The binder covered a broad stretch of a DUF4123 domain-containing protein from Pseudomonas. In the middle lay the exposed edge of a target strand, with loops bearing greasy and acidic side chains on one side and a helix rich in charged and polar residues on the other. The binder was a 94-residue miniprotein built from strands and a helix. All structures and binding effects described here were computed, and none was measured.

Target sequence: MSDMTQADFPSLTPPLYLLLEHDDDLLQRVYEQEPSAVPQRLFANTELDAHRDQGPLLVPLSTDDALLAAYRSAPSDWPGILLACDRPEAELLEHLQRLLIVRFDGNRKALLRYYDPRVASYFFPACDVQSSPAWLGPIRQVAWHGGTWADSAADEATWHCLNNPEAANATPMTAPMPLDDRQTRALERQQLERFVYDWQQRHPQQPFTLAWVWLHQGLAVGFDEYDDLTAYLDLRAQYPGHTDHPAPSTGETRQRLQQLRDYLEASPASKEIHL

Starting binder: RRRRKRQLDFGLQIFDEDLTDETVNQLFSPLFLVQDIVRRFEKRQRRLRGPKEQAVVYIEEDDDEVDFNIVFYNLKTDEPVEVLKFRVKRRRKR

A model of the two together, with the target as the first chain:
Amino acid sequence: MSDMTQADFPSLTPPLYLLLEHDDDLLQRVYEQEPSAVPQRLFANTELDAHRDQGPLLVPLSTDDALLAAYRSAPSDWPGILLACDRPEAELLEHLQRLLIVRFDGNRKALLRYYDPRVASYFFPACDVQSSPAWLGPIRQVAWHGGTWADSAADEATWHCLNNPEAANATPMTAPMPLDDRQTRALERQQLERFVYDWQQRHPQQPFTLAWVWLHQGLAVGFDEYDDLTAYLDLRAQYPGHTDHPAPSTGETRQRLQQLRDYLEASPASKEIHL
Amino acid sequence: RRRRKRQLDFGLQIFDEDLTDETVNQLFSPLFLVQDIVRRFEKRQRRLRGPKEQAVVYIEEDDDEVDFNIVFYNLKTDEPVEVLKFRVKRRRKR
Repeated sequence: MSDMTQADFPSLTPPLYLLLEHDDDLLQRVYEQEPSAVPQRLFANTELDAHRDQGPLLVPLSTDDALLAAYRSAPSDWPGILLACDRPEAELLEHLQRLLIVRFDGNRKALLRYYDPRVASYFFPACDVQSSPAWLGPIRQVAWHGGTWADSAADEATWHCLNNPEAANATPMTAPMPLDDRQTRALERQQLERFVYDWQQRHPQQPFTLAWVWLHQGLAVGFDEYDDLTAYLDLRAQYPGHTDHPAPSTGETRQRLQQLRDYLEASPASKEIHL
Repeated sequence: RRRRKRQLDFGLQIFDEDLTDETVNQLFSPLFLVQDIVRRFEKRQRRLRGPKEQAVVYIEEDDDEVDFNIVFYNLKTDEPVEVLKFRVKRRRKR
């Protein structure tokens, strides 16, 4: 069982690499910290080559590397992931490039931004390293500072680390790999948590955990489009003392929202029910 | 036929079934522009004192086109302040 959450900076065994998310002055900032750095552009020589300057940088780290020290001390200034790998740098780069495009829901394809700590916080914990070692491939350890959107709402970002005991036996993956059910559910949860987080930031008087409950109640009764769910949450926020409601009986989304509004307005003693 | 609107989380960006060089350029150019706009906006918001704005990105799509919309919300009033749209005409083999 992998140790996913840590309060302190994780202990990783060299050779180490940082994979850093794009920022306009990133290359300059890397050289300012470590003049001897030799970064590689992740998107170079891939389907995303036309966008190589908007992609992340892979930076090999030396012993006592100043960039690693900067990352450790201020990870929010250096969003990215930390990698440990014994295989040649070129083999690591190829694997990282193969992770960029994934298949899901049959033949649909997507860009997986695993190098973003927000995405890493959903994707890597959903990887079953023992039964599906191809995802981490030659990567011995992956670490990052971050968390889910739920963690952000609770101000609980921290260090995470995933170990891959199968790294020594890695073979090249056949890309694009299909996401499995765990990974798919985790990335769908990311999308829902992002929606609730953004809504909650616009309604700071409402706790994230309560909005999350309302979201799932809305989904359960058939509000599944962005505008419909937003209108549902807006309505629930006007009557926050109601812990539940009957399902709207019939009609289009607009009619069902009106039925719900009529119910919530007609129940003025909702706070008395909480006794 | 109805246009489907959903919030875009940049962690998993959905494409047509056939990912070709043409498809990559058609979809990723506006996606990377949208990401760059949002990243620059968020950097400015971290520097501000007082009330802040939030950028939320949506995709609206049908068989013929995909729209990437950036909506800037006033966090105090929950009202949209500005909308930027980036449209891609879809080339579908049907």

Every mutation was made in the binder, and each variant was compared with the parent sequence, meaning the best design up to that point.

## Variant 1: Gln7Lys + Gln13Met

Under Gln7Lys + Gln13Met, predicted binding was essentially unaffected. Lys7 replaced a hydrogen bond to the target's Asp198 with a salt bridge, but brought its positive charge close to the target's Arg194, so the two effects may have cancelled. Met13 kept the backbone hydrogen bond to the target's Leu111, a strand-to-strand link that needs no side-chain atoms. The parent stayed.

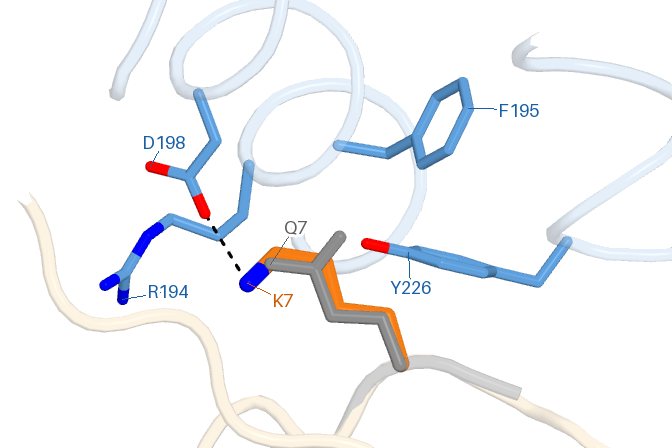
Gln7Lys beside the target's Arg194, Phe195, Asp198 and Tyr226, with the old side chain gray, the new one orange and target residues blue. The close-ups each come from a single predicted structure, whose polar contacts are dashed; only those that persist from model to model count as bonds in the text.

## Variant 2: Phe15Tyr + Tyr73Trp

With Phe15Tyr + Tyr73Trp, the modelled complex seemed far more loosely bound, and the binder could not be placed reliably. Phe15, on the binder's second strand, had rested against the target's Lys109 and Ala110, while Tyr73 lay against the target's Arg202. A hydroxyl in a greasy spot or a bulkier ring at 73 could each have been responsible.

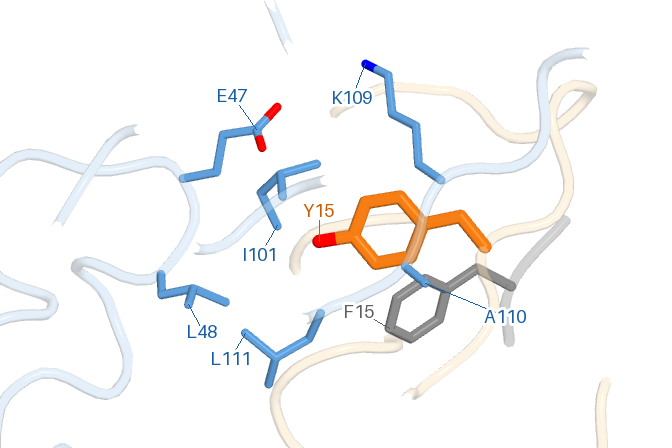
Phe15Tyr near the target's Ile101, Lys109, Ala110 and Leu111.

## Variant 3: Leu12Phe + Phe28Gln

Applied to this binder, Leu12Phe + Phe28Gln was predicted to be strongly detrimental, leaving no trustworthy binding position. Leu12 had nestled among the target's Ala110, Leu179 and Leu187, and Phe28, on the binder's helix, had covered the target's Leu48, His51 and Leu111. The pair may have crowded one hydrophobic patch while making the other too polar.

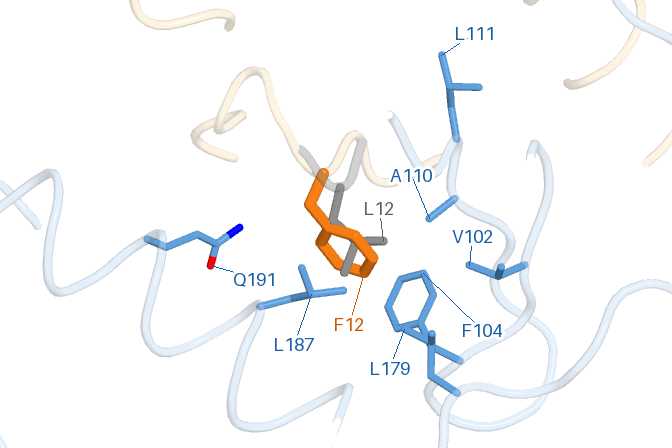
Leu12Phe among the target's Phe104, Ala110, Leu179 and Leu187.

## Variant 4: Gly11Phe + Asp36Gln

Computed against the parent, Gly11Phe + Asp36Gln came out flat for binding. Phe11 reached the target's Leu187 and Gln191, and Gln36 turned a like-charge encounter with the target's Asp24 into a hydrogen bond. However, the backbone bonds from binder positions 11 and 13 to the target's Arg113 and Leu111 disappeared. The new contacts plausibly just paid for the frayed strand pairing, and the parent was retained.

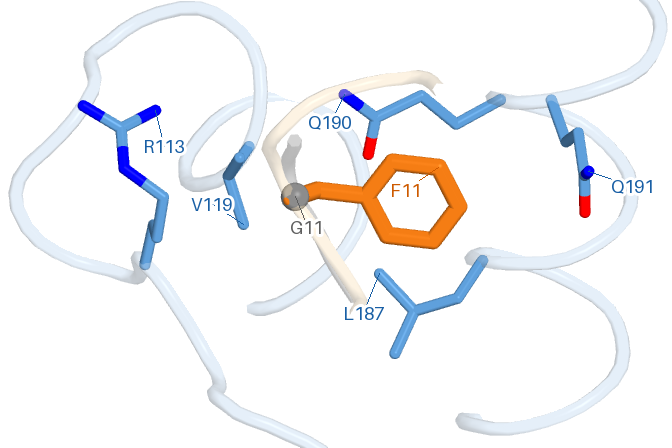
Gly11Phe with the target's Arg113, Leu187 and Gln191.

## Variant 5: Leu12Phe + Ile14Asn

For Leu12Phe + Ile14Asn, the prediction was a large loss of affinity, with no dependable arrangement of the complex. Ile14 had leaned on the target's Phe104 and Arg108, and polar asparagine is a poor stand-in beside an aromatic ring. Both variants containing Phe12 had now fared badly, which cast suspicion on it, although each also removed another hydrophobic side chain.

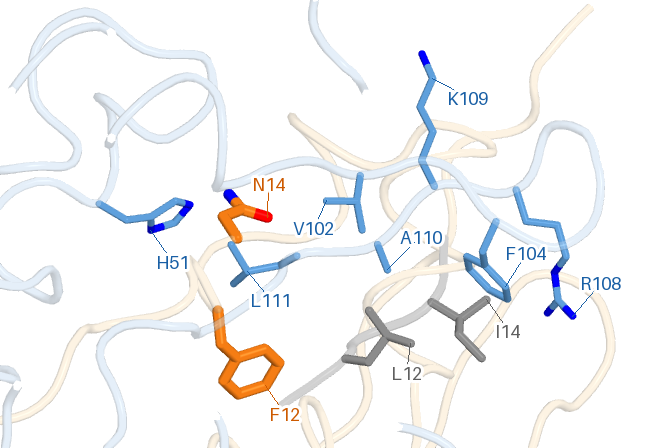
Leu12Phe + Ile14Asn laid onto the parent's pose, near the target's Phe104, Arg108 and Ala110.

## Variant 6: Gln13Phe + Ile14Val

Under Gln13Phe + Ile14Val, predicted binding was better, and this variant became the parent sequence. Phe13 preserved the backbone bond to the target's Leu111, while the smaller Val14 still touched the target's Phe104 but let go of Arg108. Nearby, the binder's Leu12 gained contact with the target's Leu112, and its Phe15 with Ile101. Phe13 made no new contact itself, so the benefit may have come from the whole strand seating better.

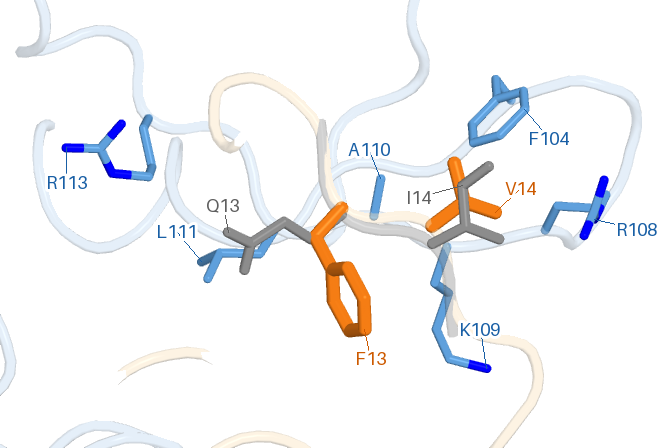
Gln13Phe + Ile14Val alongside the target's Phe104, Arg108, Ala110 and Leu111.

## Variant 7: Phe13His + Gln35Glu

With Phe13His + Gln35Glu, the complex seemed far more weakly bound in the prediction, and its geometry became uncertain. Phe13 had been part of the strand pairing at the target's Leu111, and Gln35, on the binder's helix, had only grazed the target's Arg113. Glutamate might have been expected to suit an arginine neighbor, and the earlier contacts did not explain the drop.

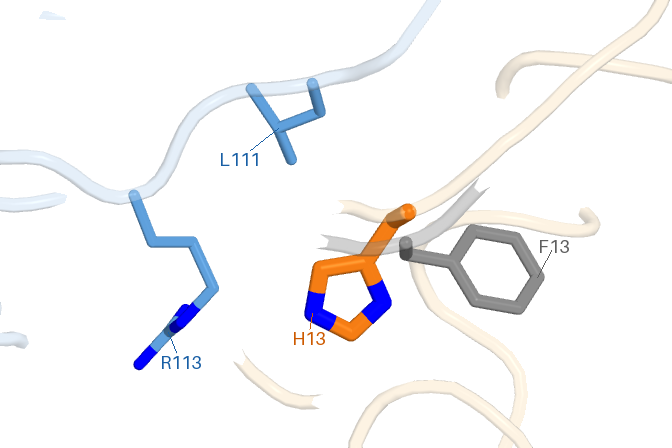
Phe13His next to the target's Leu111 and Arg113.

## Variant 8: Arg2Glu + Asp78Gln

Arg2Glu + Asp78Gln was predicted to be neutral for binding. Binder position 2 had no lasting contact with the target, whichever charge it carried. Gln78 gave up a salt bridge to the target's Arg202 and a hydrogen bond to His203, but stayed against Arg202 and bonded to its backbone. That salt bridge therefore looked replaceable. The parent was unchanged.

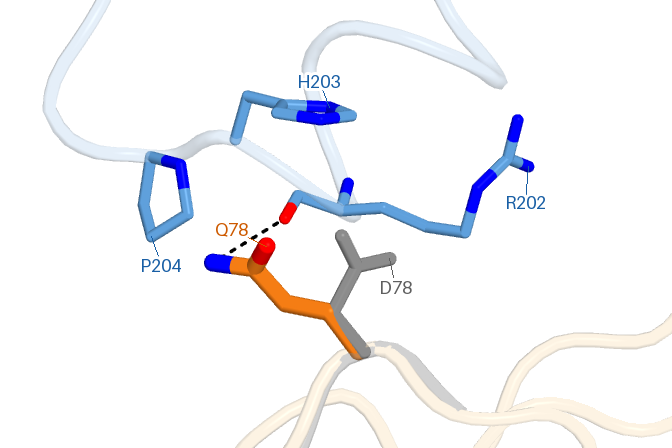
Asp78Gln by the target's Arg202, His203 and Pro204.

## Variant 9: Gln7Lys + Gln54Asn

Set against the parent, the computed outcome of Gln7Lys + Gln54Asn was sharply negative. Lys7 again sat between attraction to the target's Asp198 and repulsion from Arg194. The binder's Gln54, on its third strand, had hydrogen-bonded to the target's Arg202 and the backbone of Asp198, whereas the shorter asparagine scarcely reached Asp198. Since Lys7 had been tolerated in variant 1, Asn54 was the likelier cause, though the parent and partner mutation differed there.

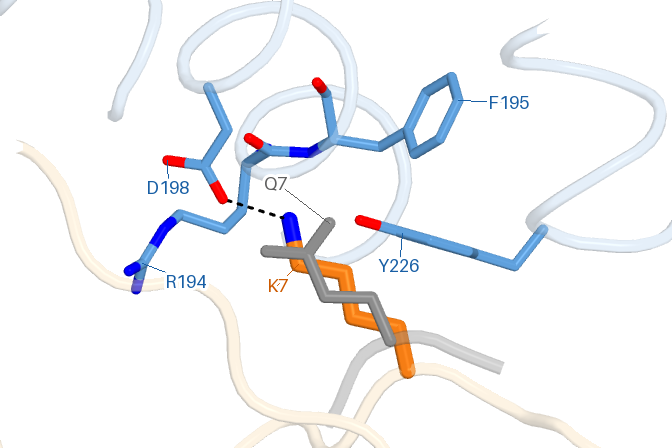
Gln7Lys amid the target's Arg194, Phe195, Asp198 and Tyr226.

## Variant 10: Asp16Trp + Gln54Ala

The predicted result of Asp16Trp + Gln54Ala was a steep fall in affinity, without a reliable placement of the binder. Asp16, on the second strand, had formed a salt bridge with the target's Arg108, which tryptophan cannot do. Alanine likewise could not make the side-chain hydrogen bonds of the binder's Gln54. With both changed at once, neither could be singled out.

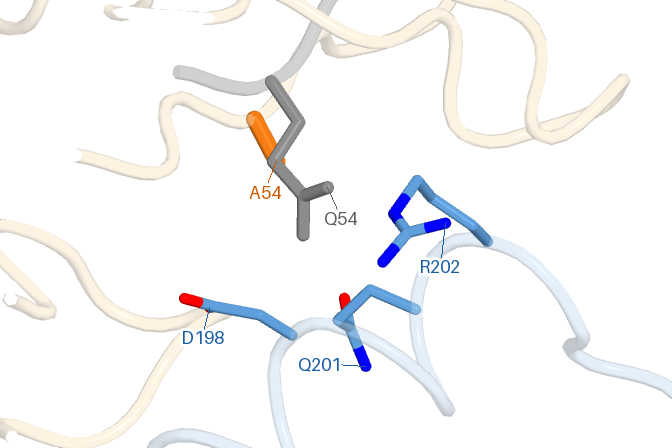
Gln54Ala laid onto the parent's pose, facing the target's Asp198, Gln201 and Arg202.

## Variant 11: Phe13Lys + Val14Ile

Under Phe13Lys + Val14Ile, modelled binding was far worse. The binder shifted, so that Lys13 met the target's Phe104 and Ile14 had no consistent partner. The backbone bonds to the target's Lys109, Leu111 and Arg113 were all lost. Isoleucine had been accommodated at 14 in the starting design, which pointed toward the lysine, perhaps because a positive charge was unwelcome along a target strand already flanked by basic residues.

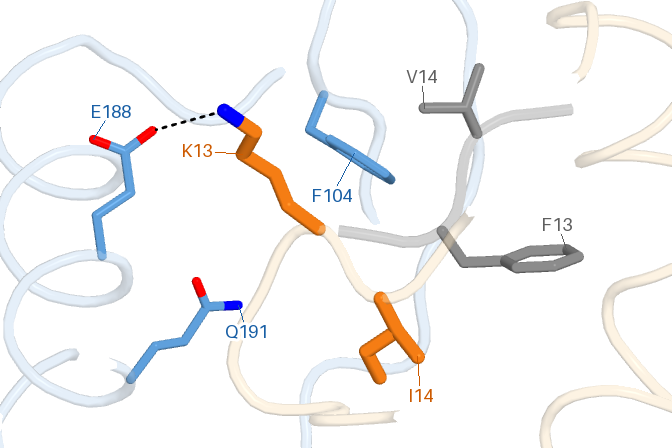
Phe13Lys + Val14Ile, with the old binder laid onto the new pose, near the target's Phe104, Glu188 and Gln191.

## Variant 12: Arg39Ala + Lys43Asn

With Arg39Ala + Lys43Asn, the predicted complex seemed much looser, and no convincing binding position emerged. From the binder's helix, Arg39 had formed a salt bridge with the target's Glu21 and a hydrogen bond to the backbone of His22, while Lys43 paired with the target's Asp23. Removing both positive charges probably left this acidic loop without enough to hold it.

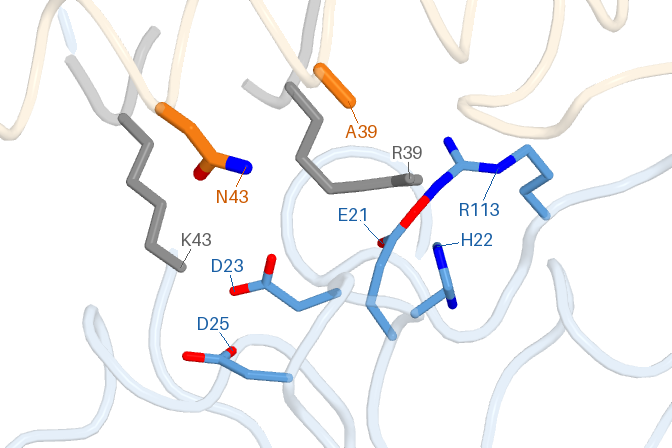
Arg39Ala + Lys43Asn laid onto the parent's pose, beside the target's Glu21, His22 and Asp23.

## Variant 13: Phe15Trp + Gln35Leu

Applied to the parent, Phe15Trp + Gln35Leu was predicted to benefit binding, and both mutations were carried forward. Trp15 kept the backbone bond to the target's Lys109 and the contacts with Ile101, Lys109 and Ala110, and its larger ring also reached Leu111. Leu35 settled against the target's Arg113, whose long side chain offers nonpolar surface as well as charge. The binder's Phe10 also gained a backbone hydrogen bond to Arg113. Fuller packing was a plausible explanation, though either mutation could have supplied the gain.

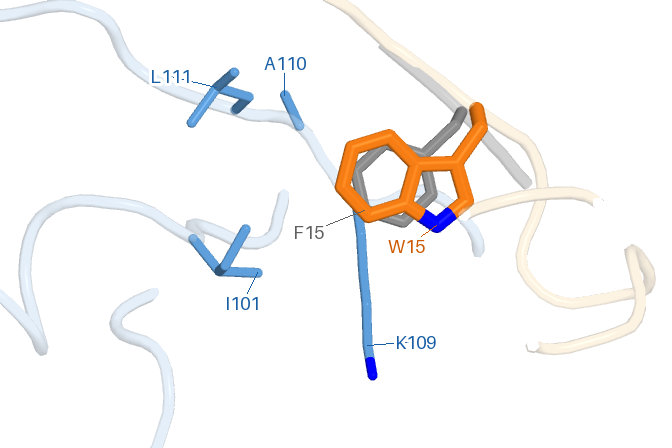
Phe15Trp against the target's Ile101, Lys109, Ala110 and Leu111.

## Variant 14: Ser29His + Arg40Lys

Computed against the new parent, Ser29His + Arg40Lys left binding about level and was not adopted. Position 29 on the binder's helix only brushed the target's His51, as either serine or histidine. Lys40 maintained the salt bridge that arginine had made with the target's Asp24, suggesting that either positive side chain would serve.

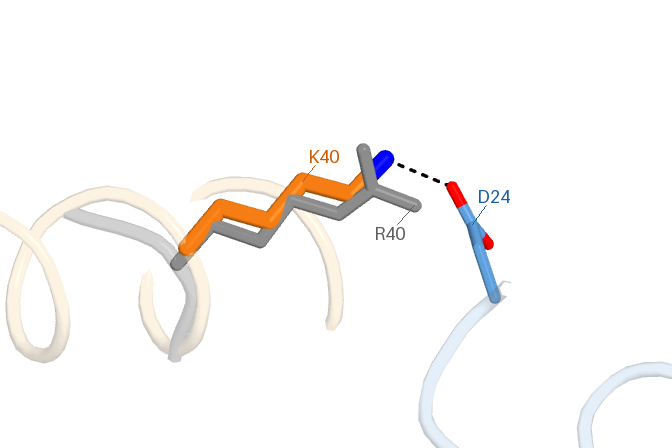
Arg40Lys opposite the target's Asp24.

## Variant 15: Phe28Leu + Gln54Ser

For Phe28Leu + Gln54Ser, no real change in affinity was predicted, and the parent stayed. Leu28 still touched the target's His51 but lost Leu48 and Leu111. Ser54 gave up the hydrogen bonds to the target's Asp198 and Arg202. The contacts did not explain why these losses cost so little. The result did show that the binder's Gln54 was dispensable in this setting, so its lost bonds alone were an incomplete account of variants 9 and 10.

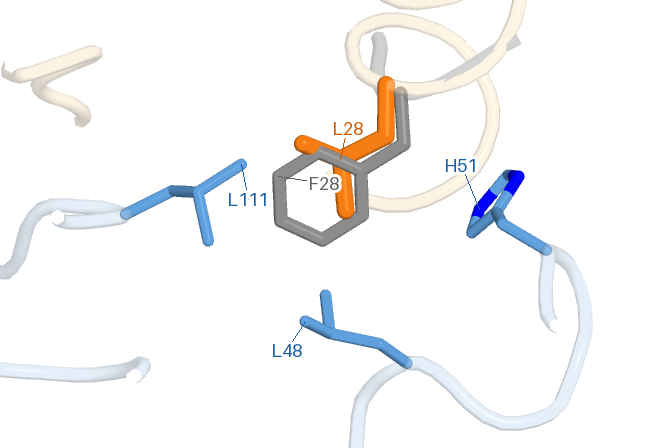
Phe28Leu near the target's Leu48, His51 and Leu111.

## Variant 16: Asp9Trp + Glu17Leu

Under Asp9Trp + Glu17Leu, computed binding was about the same, so the parent was kept. Both positions lay in binder loops. Asp9 had touched only the target's Gln191, whereas Trp9 also spread over Leu187 and Gln190 and hydrogen-bonded to Gln191. Leu17 lost a salt bridge to the target's Arg103 but kept the backbone bond to Asn107. A gain at one site may have offset a loss at the other.

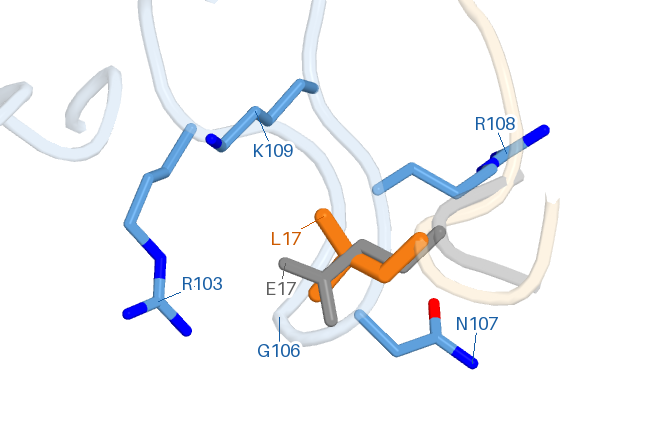
Glu17Leu beside the target's Arg103, Asn107, Arg108 and Lys109.

## Variant 17: Phe32Ile + Ala55Gln

With Phe32Ile + Ala55Gln, the modelled complex seemed far less tightly bound, and the binder's position could not be pinned down. Phe32, on the helix, had filled a site formed by the target's Phe43, Leu48, His51, Gln54 and Leu111, while Ala55 had made only glancing contact with the target's Arg194. Losing the broad ring seemed the likelier cause, although a larger residue at 55 could also have interfered.

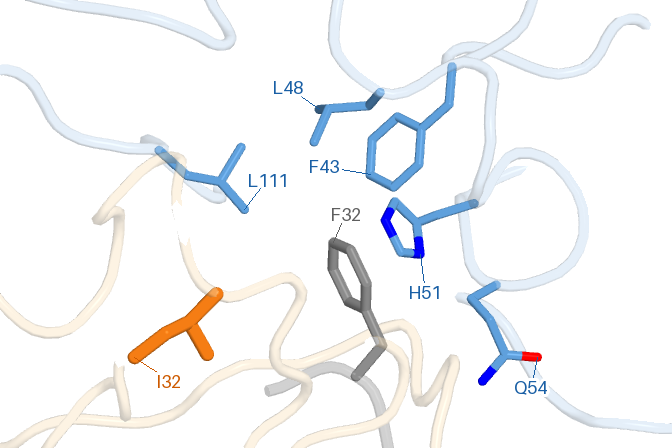
Phe32Ile laid onto the parent's pose, among the target's Phe43, Leu48, His51, Gln54 and Leu111.

## The final design and what the target favors

The best design was variant 13, which differed from the start by Gln13Phe + Ile14Val + Phe15Trp + Gln35Leu. It was predicted to bind far better than the starting binder, and its interface was modelled with confidence.

Final binder: RRRRKRQLDFGLFVWDEDLTDETVNQLFSPLFLVLDIVRRFEKRQRRLRGPKEQAVVYIEEDDDEVDFNIVFYNLKTDEPVEVLKFRVKRRRKR

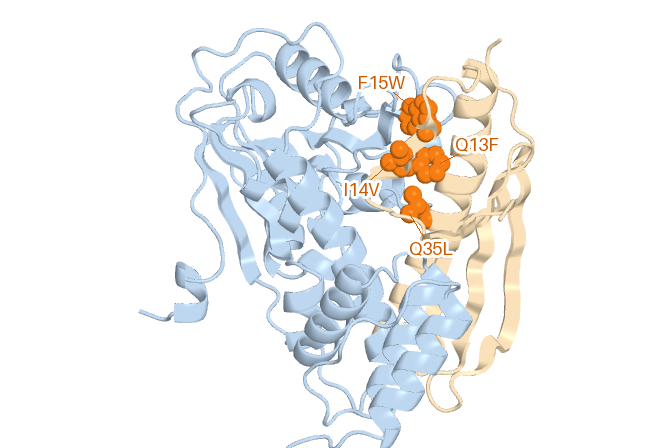
The final complex, with the target pale blue, the binder pale orange and the side chains that differ from the start as orange spheres.

Above all, the predictions favored a binder strand paired with the target's exposed strand edge, with binder positions 11, 13, 15 and 17 bonding through the backbone to the target's Arg113, Leu111, Lys109 and Asn107. The preferred side chains along it were hydrophobic: leucine at 12, phenylalanine at 13, valine at 14 and tryptophan at 15.

On the binder's helix, the predictions favored phenylalanine at 32 and phenylalanine or leucine at 28 over the patch around the target's Leu48 and His51, with leucine at 35 against Arg113. Positive residues at 39, 40 and 43 matched the target's acidic loop from Glu21 to Asp24. Contacts with the target's Asp198 and Arg202 were more negotiable, with binder positions 7 and 78 accepting other polar residues and position 54 giving mixed results.

The computed outcomes argued against phenylalanine at binder position 12, histidine or lysine at 13, polar replacements at 14 and 28, a smaller side chain at 32, and removing the charges at 39 and 43 together. Because every mutation was tested with a partner, these warnings were inferences from pairs.